# Designing an antibody Fv against ribosomal silencing factor RsfS

The target, RsfS: MDYLKKESERRQEEKAQINQIVKRIYAVLDDKQAEDIKVIDISEISVLADYFVIAHGRNVSHIDALVDHVEQKLAEDGVFAKHIEKSTDRGWVLMDYSSVIVHIFSEQDRKFYELERIWADGKRIEDVSAL

The starting Fv, heavy and light chains: VH: DVQLQESGPSLVKPSQTLSLTCSVTGDSRKINFLSWIRKFPGNRLEYMGFVYKFGGPNYNPSLKSRISITRDTSKNQYYLDLNSVTTEDTATYYCANITKTYWGQGTLVTVSA VL: DIVLTQSPATLSVTPGNSVSLSCRASQSVDTRLHWYQQKSHESPRLLIKYASKLESGIPSRFSGSGSGTDFTLSINSVETEDFGMYFCQQSYESPPTFGGGTKLEIK

Residues are numbered sequentially along each chain, not by an antibody scheme. Binder residues are marked heavy or light.

The target site spans strands (F52, H83, E85, W92, L94, I101, H103), helices (Q108, D109, F112, Y113, L115, R117, I118, W119) and loops (S46, L48, A49, S87, T88, D89, S106, E114). All structures and binding outcomes here are computed, and none has been tested by experiment. Each design is made from the best so far, called the working design, and compared with it. The starting Fv has no reliable pose on the target.

1. The first design is heavy F33E + light Y92E, replacing aromatics in CDR-H1 and CDR-L3 with acids. Neither old residue has contacts that can be assigned. Predicted affinity falls. The pose is still uncertain, so there is no structural explanation to offer.

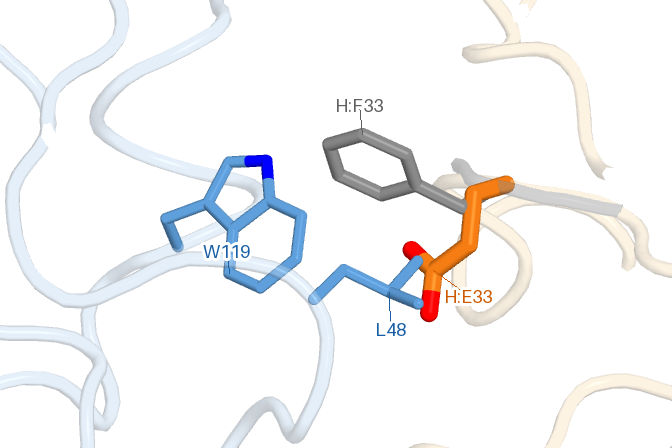
Heavy F33E near target L48 and W119, with the old binder laid onto the new pose, the old side chain gray, the new one orange and target residues blue. Throughout, dashed lines are the polar contacts of just the one model drawn; the text follows the consensus of the predictions, so the two can differ.

2. Heavy Y52L + heavy I98V trades a CDR-H2 tyrosine for leucine and shortens a CDR-H3 side chain, both without known partners. The result is a fall in predicted affinity. Again no dependable pose emerges to show why.

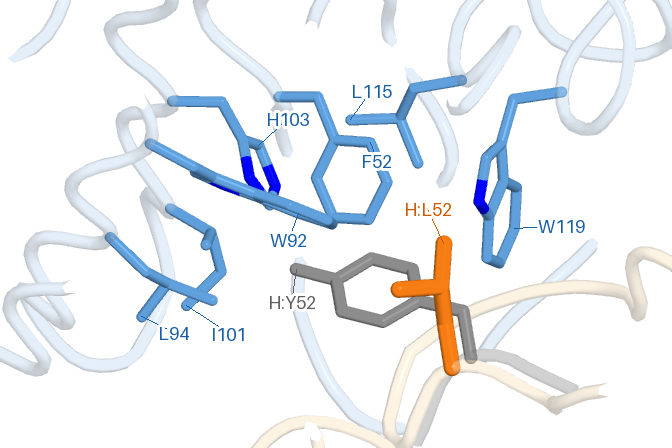
Heavy Y52L among target F52, W92, L94, I101, H103, L115 and W119.

3. Heavy F50L + light Y92L puts leucine in place of rings in CDR-H2 and CDR-L3, whose contacts are likewise unknown. Predicted affinity drops, and the Fv remains unplaced. The starting sequence is still the working design.

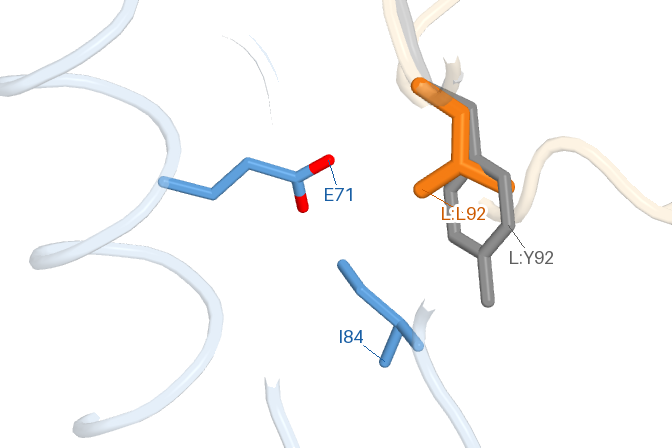
Light Y92L near target E71 and I84, with the old binder laid onto the new pose.

4. Heavy Y52P + light K49R brings proline into CDR-H2 and swaps one basic framework residue for another. There are no established contacts to compare. This pair lowers predicted affinity. Proline may constrain the loop, but without a trustworthy pose that is a guess.

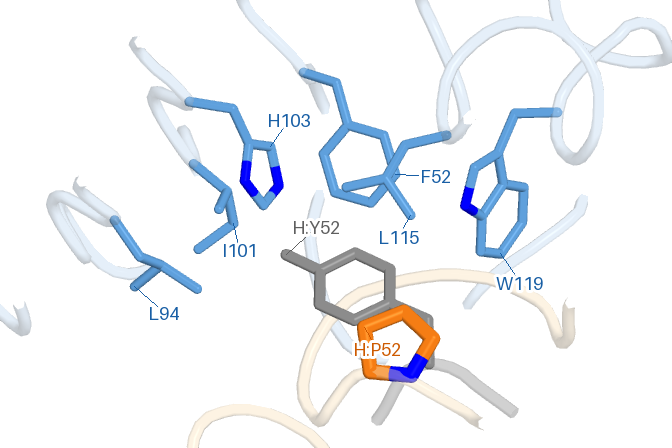
Heavy Y52P with target F52, L94, I101, H103, L115 and W119.

5. Heavy P57A + heavy T99E removes a proline from CDR-H2 and adds an acid to CDR-H3, at positions with no assigned partners. Predicted affinity rises, and this becomes the working design. A pose can now be read: heavy E99 rests against target S87 and hydrogen-bonds to the backbone of target T88, while heavy A57 only grazes target I118. The glutamate may anchor CDR-H3, and losing proline may let CDR-H2 settle, but the two effects cannot be separated.

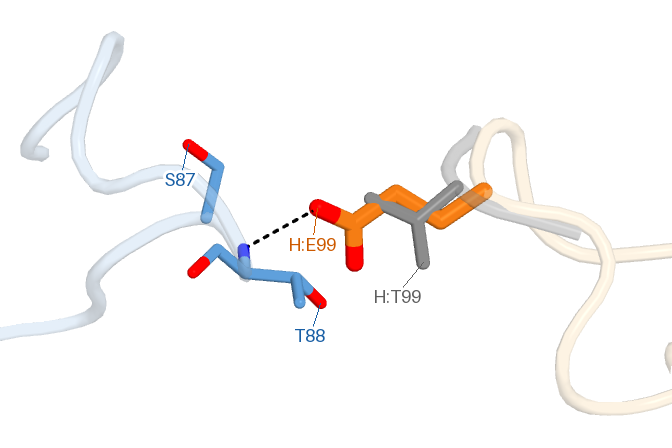
Heavy T99E beside target S87 and T88.

6. Next comes light R32Y + light Y92F. In CDR-L1, light R32 forms salt bridges with target D89 and D109 and lies against target Q108. Light Y92 also lies against that glutamine and hydrogen-bonds to it through its own backbone. Predicted affinity falls sharply, and the pose becomes unreliable. Tyrosine cannot supply a positive charge for the two aspartates, a plausible cause, though the missing hydroxyl at light 92 may also matter.

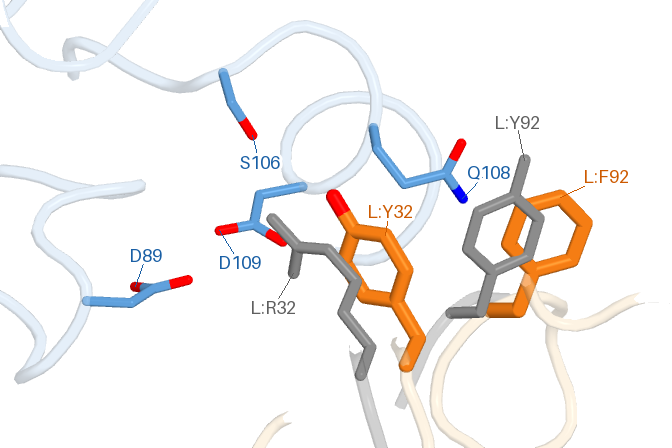
Light R32Y and light Y92F with target D89, S106, Q108 and D109.

7. Heavy I98P + light Y50M changes an isoleucine with no lasting target contact and a CDR-L2 tyrosine that rests on target D89. Predicted affinity declines. Heavy P98 reaches target Y113, but light M50 finds no stable partner. Heavy N32 gains contact with target L94, and heavy E99 adds a hydrogen bond to target T88 while coming close to target D89. Repulsion between those acids and the lost tyrosine contact may outweigh the gains.

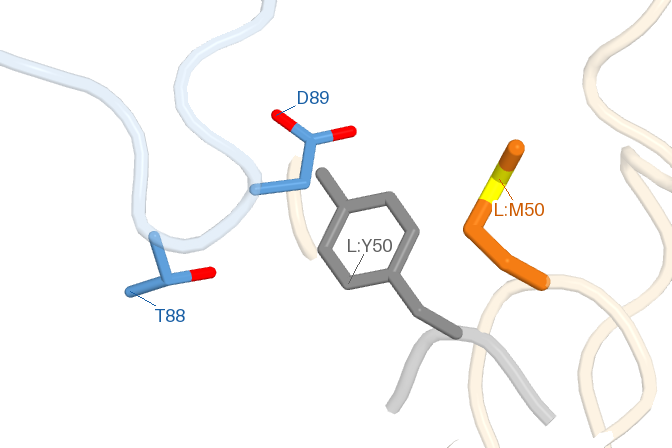
Light Y50M near target T88 and D89.

8. Heavy F33V + heavy F54E replaces two rings: heavy F33 sits against target W92 and Y113, and CDR-H2's heavy F54 against target L48, L94 and I101. Down goes predicted affinity. Heavy V33 keeps only target W92. Heavy E54 moves to target F52 and W119 and makes a backbone hydrogen bond to target S46, while heavy Y52 trades its bond to target H103 for one to the backbone of target Y113. A smaller side chain and a charged one probably cover this greasy surface less well.

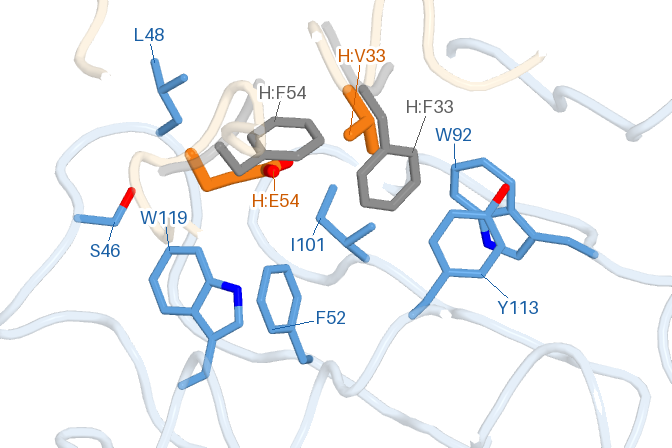
Heavy F54E and heavy F33V with target S46, L48, F52, W92, I101, Y113 and W119.

9. In heavy Y52F + light P96H, the old tyrosine contacts target F52, L94, H103 and L115 and hydrogen-bonds to that histidine. The CDR-L3 proline lies against target F112. Predicted affinity takes a steep fall, and no credible pose remains. Phenylalanine lacks the hydrogen-bonding hydroxyl, and histidine is larger and more polar than proline, so either edit could be responsible.

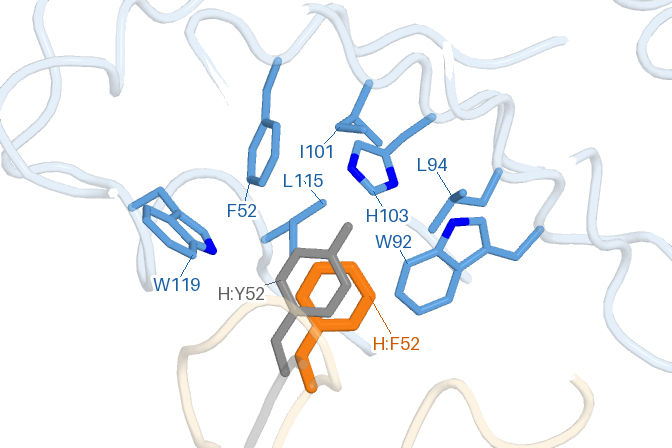
Heavy Y52F among target F52, W92, L94, I101, H103, L115 and W119.

10. Heavy Y52D + heavy F54W changes that same tyrosine, bonded to target H103, along with the phenylalanine on target L48, L94 and I101. Predicted affinity goes up, making this the working design. Heavy W54 retains those hydrophobic partners, adds target F52, H103 and W119, and makes a backbone hydrogen bond to target S46. Heavy D52 touches and hydrogen-bonds to target W119. The edits look complementary: the small aspartate likely frees room for the larger ring. Elsewhere, light Y50 bonds to the backbone of target T88 and light K53 meets target D89, though heavy F33 loses target Y113 and heavy G55 loses its backbone bond to target W119.

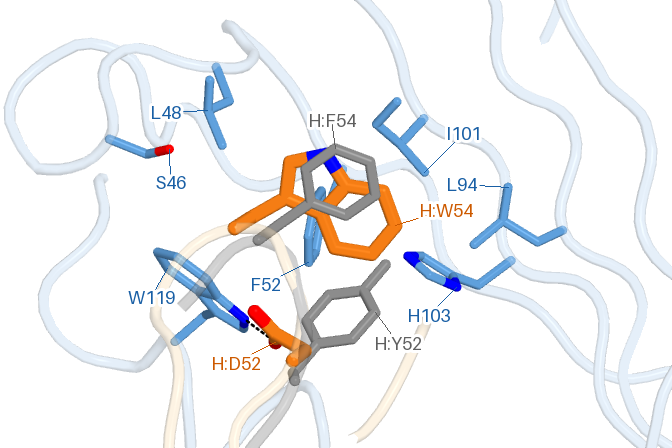
Heavy F54W and heavy Y52D with target S46, L48, F52, L94, I101, H103 and W119.

11. Heavy N32F + light K53Y introduces aromatics into CDR-H1 and CDR-L2. Heavy N32 only brushes target E85, W92 and L94, while light K53 has a salt bridge with target D89. A rise in predicted affinity follows, and both edits are carried forward. Heavy F32 packs against target H83, E85, W92 and L94, and heavy F33 regains target Y113. Light Y53 makes no consistent contact and light Y50 loses its bond to target T88, but light R32 picks up the salt bridge with target D89. Fuller coverage of the strands is the likely benefit, though neither edit is tested alone.

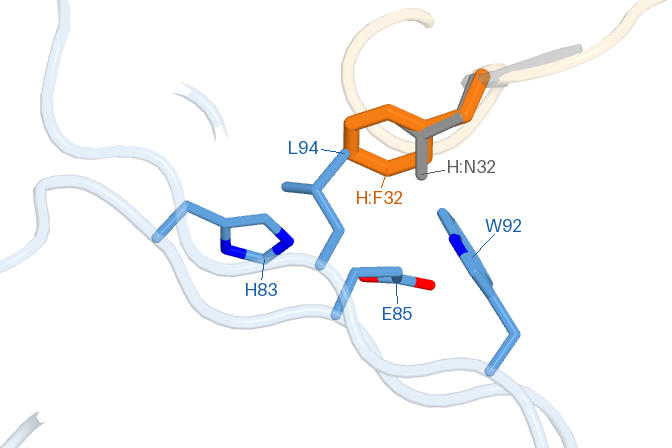
Heavy N32F with target H83, E85, W92 and L94.

12. Heavy I98V + light S94A trims two side chains. The isoleucine skims target F112 and Y113, and the CDR-L3 serine skims target F112 and E114. Predicted affinity falls a long way. Heavy V98 now packs against target Y113, and light A94 still grazes target F112. These small contact changes do not explain so large a loss.

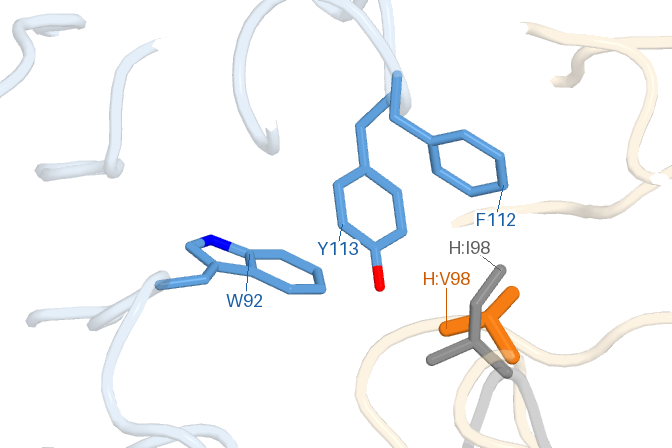
Heavy I98V near target W92, F112 and Y113.

13. The edits are heavy N58D + light Y50L. In CDR-H2, heavy N58 hydrogen-bonds to target R117 and leans on target I118, while light Y50 rests on target D89. Predicted affinity is much lower. Heavy D58 forms a salt bridge with target R117 and keeps target I118, and light L50 still meets target D89. Heavy R29 gains target H83, but heavy F33 loses target Y113. The cause is unclear, although leucine may be a poor neighbor for an acid. A new salt bridge evidently does not guarantee a better prediction.

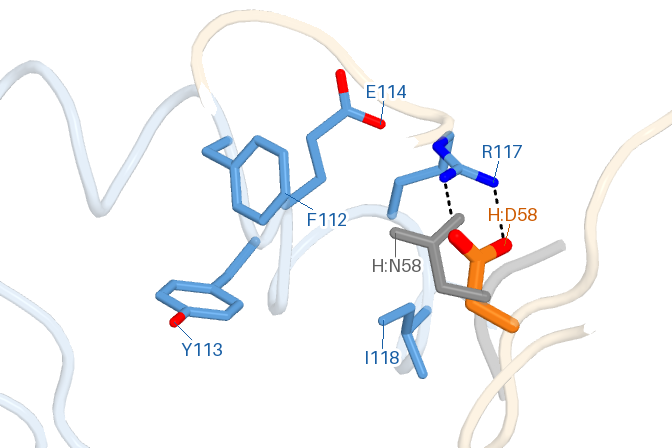
Heavy N58D with target F112, Y113, E114, R117 and I118.

14. Light R32L + light P96M replaces the arginine that pairs with target D89 and D109 and the proline on target F112. Predicted affinity plunges. Light L32 touches only target Q108, while light M96 keeps target F112. Light Y92 loses its hold on target Q108, and heavy W54 its bond to target S46, although the heavy chain makes new contacts with target E85 and Y113. As in design 6, removing the positive charge is a likely cost, but again a second edit accompanies it.

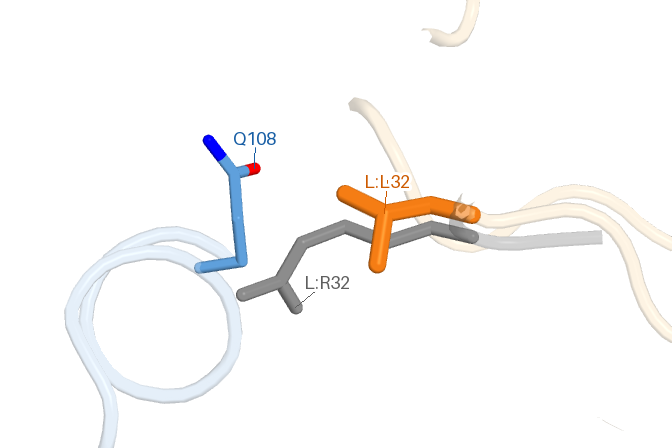
Light R32L beside target Q108, with the old binder laid onto the new pose.

15. Heavy D52E + heavy G56R lengthens the acid bonded to target W119 and replaces a CDR-H2 glycine that just reaches target I118 and W119. The fall in predicted affinity is large. Heavy R56 packs against both, bonds to the backbone of target I118 and forms a salt bridge with target D121. However, heavy E52 lacks the old hydrogen bond, heavy W54 loses target S46 and H103, heavy F50 loses target I118, and heavy K64 approaches the like-charged target R117. The extra bulk probably displaces a closely fitted loop.

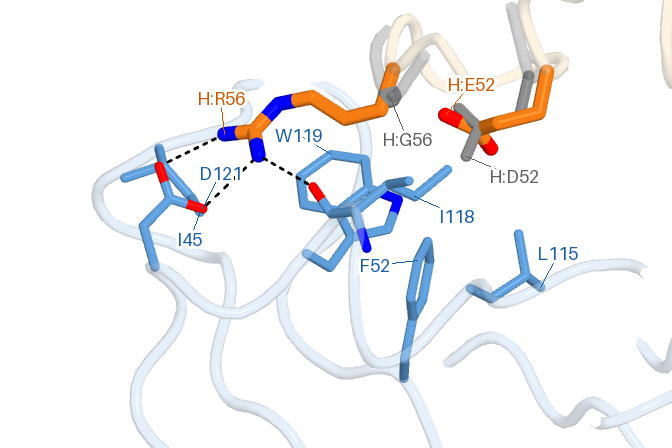
Heavy D52E and heavy G56R with target I45, F52, L115, I118, W119 and D121.

16. Heavy N58A + light Y50T shrinks the asparagine on target R117 and I118 and the tyrosine on target D89. Predicted affinity drops steeply, leaving no dependable pose. Alanine cannot make the side-chain hydrogen bond and threonine has less reach than tyrosine, so both may contribute. Design 13 changes the same pair of positions, which leaves their separate roles unresolved.

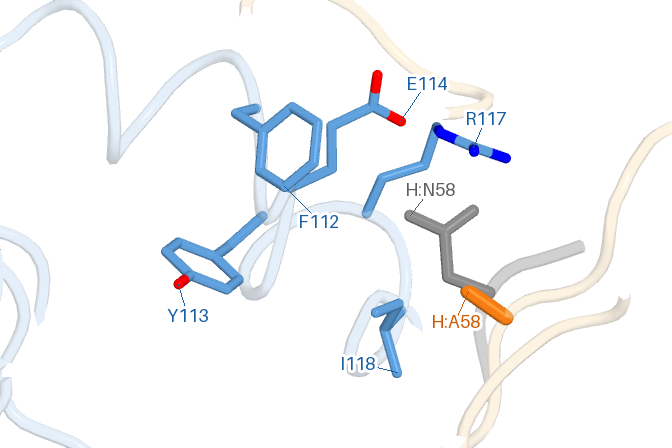
Heavy N58A near target F112, Y113, E114, R117 and I118.

17. Heavy F33L + heavy G55S alters the ring on target W92, Y113 and L115 and a CDR-H2 glycine in faint contact with target W119. Predicted affinity falls markedly. Heavy L33 no longer reaches target L115, and heavy S55 adds no real contact. Heavy F50 gains target Y113, but heavy F32 loses target H83 and heavy W54 its bond to target S46. Leucine may underfill the space, and serine may disturb a turn suited to glycine.

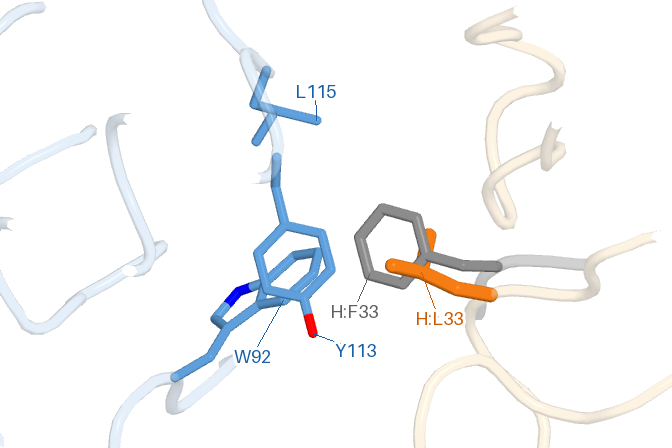
Heavy F33L with target W92, Y113 and L115.

The best overall is design 11, carrying heavy N32F + Y52D + F54W + P57A + T99E and light K53Y. Its predicted affinity is far above that of the start, and its modelled interface is moderately confident.

Its sequence: VH: DVQLQESGPSLVKPSQTLSLTCSVTGDSRKIFFLSWIRKFPGNRLEYMGFVDKWGGANYNPSLKSRISITRDTSKNQYYLDLNSVTTEDTATYYCANIEKTYWGQGTLVTVSA VL: DIVLTQSPATLSVTPGNSVSLSCRASQSVDTRLHWYQQKSHESPRLLIKYASYLESGIPSRFSGSGSGTDFTLSINSVETEDFGMYFCQQSYESPPTFGGGTKLEIK

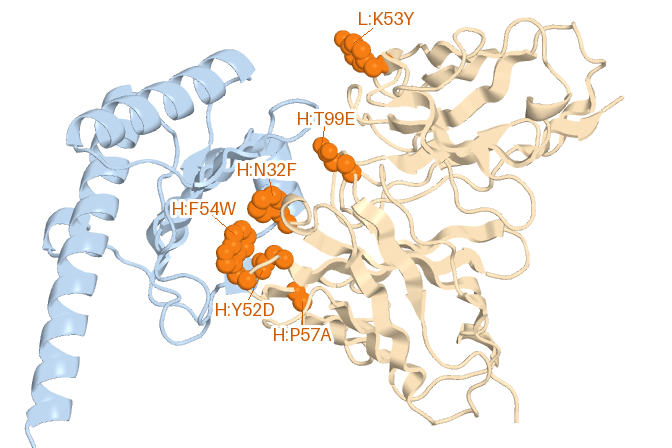
The whole final complex, with the target pale blue, the binder pale orange and side chains that differ from the start as orange spheres.

So what does RsfS want from a binder? Because every edit comes paired with another, preferences at single positions are inferences. The predictions favor large aromatics on the hydrophobic surface: heavy W54 over target L48, F52, L94, I101, H103 and W119, heavy F32 over target H83, E85, W92 and L94, and heavy F33 against target W92, Y113 and L115. Beside the binder's tryptophan they favor short hydrogen-bonding side chains, heavy D52 for target W119 and heavy N58 for target R117. Heavy F50 covers target I118, and heavy E99 reaches the backbone of target T88.

On the light chain, the predictions favor a positive charge at light 32 for target D89 and D109, tyrosines at light 50 and 92 against target D89 and Q108, and proline at light 96 against target F112. They disfavor shrinking the interface rings at heavy 33 or light 50, putting an acid at heavy 54, neutralizing light 32, replacing heavy I98, and crowding the glycines at heavy 55 and 56. An added salt bridge is not expected to help when it comes at the expense of the surrounding fit.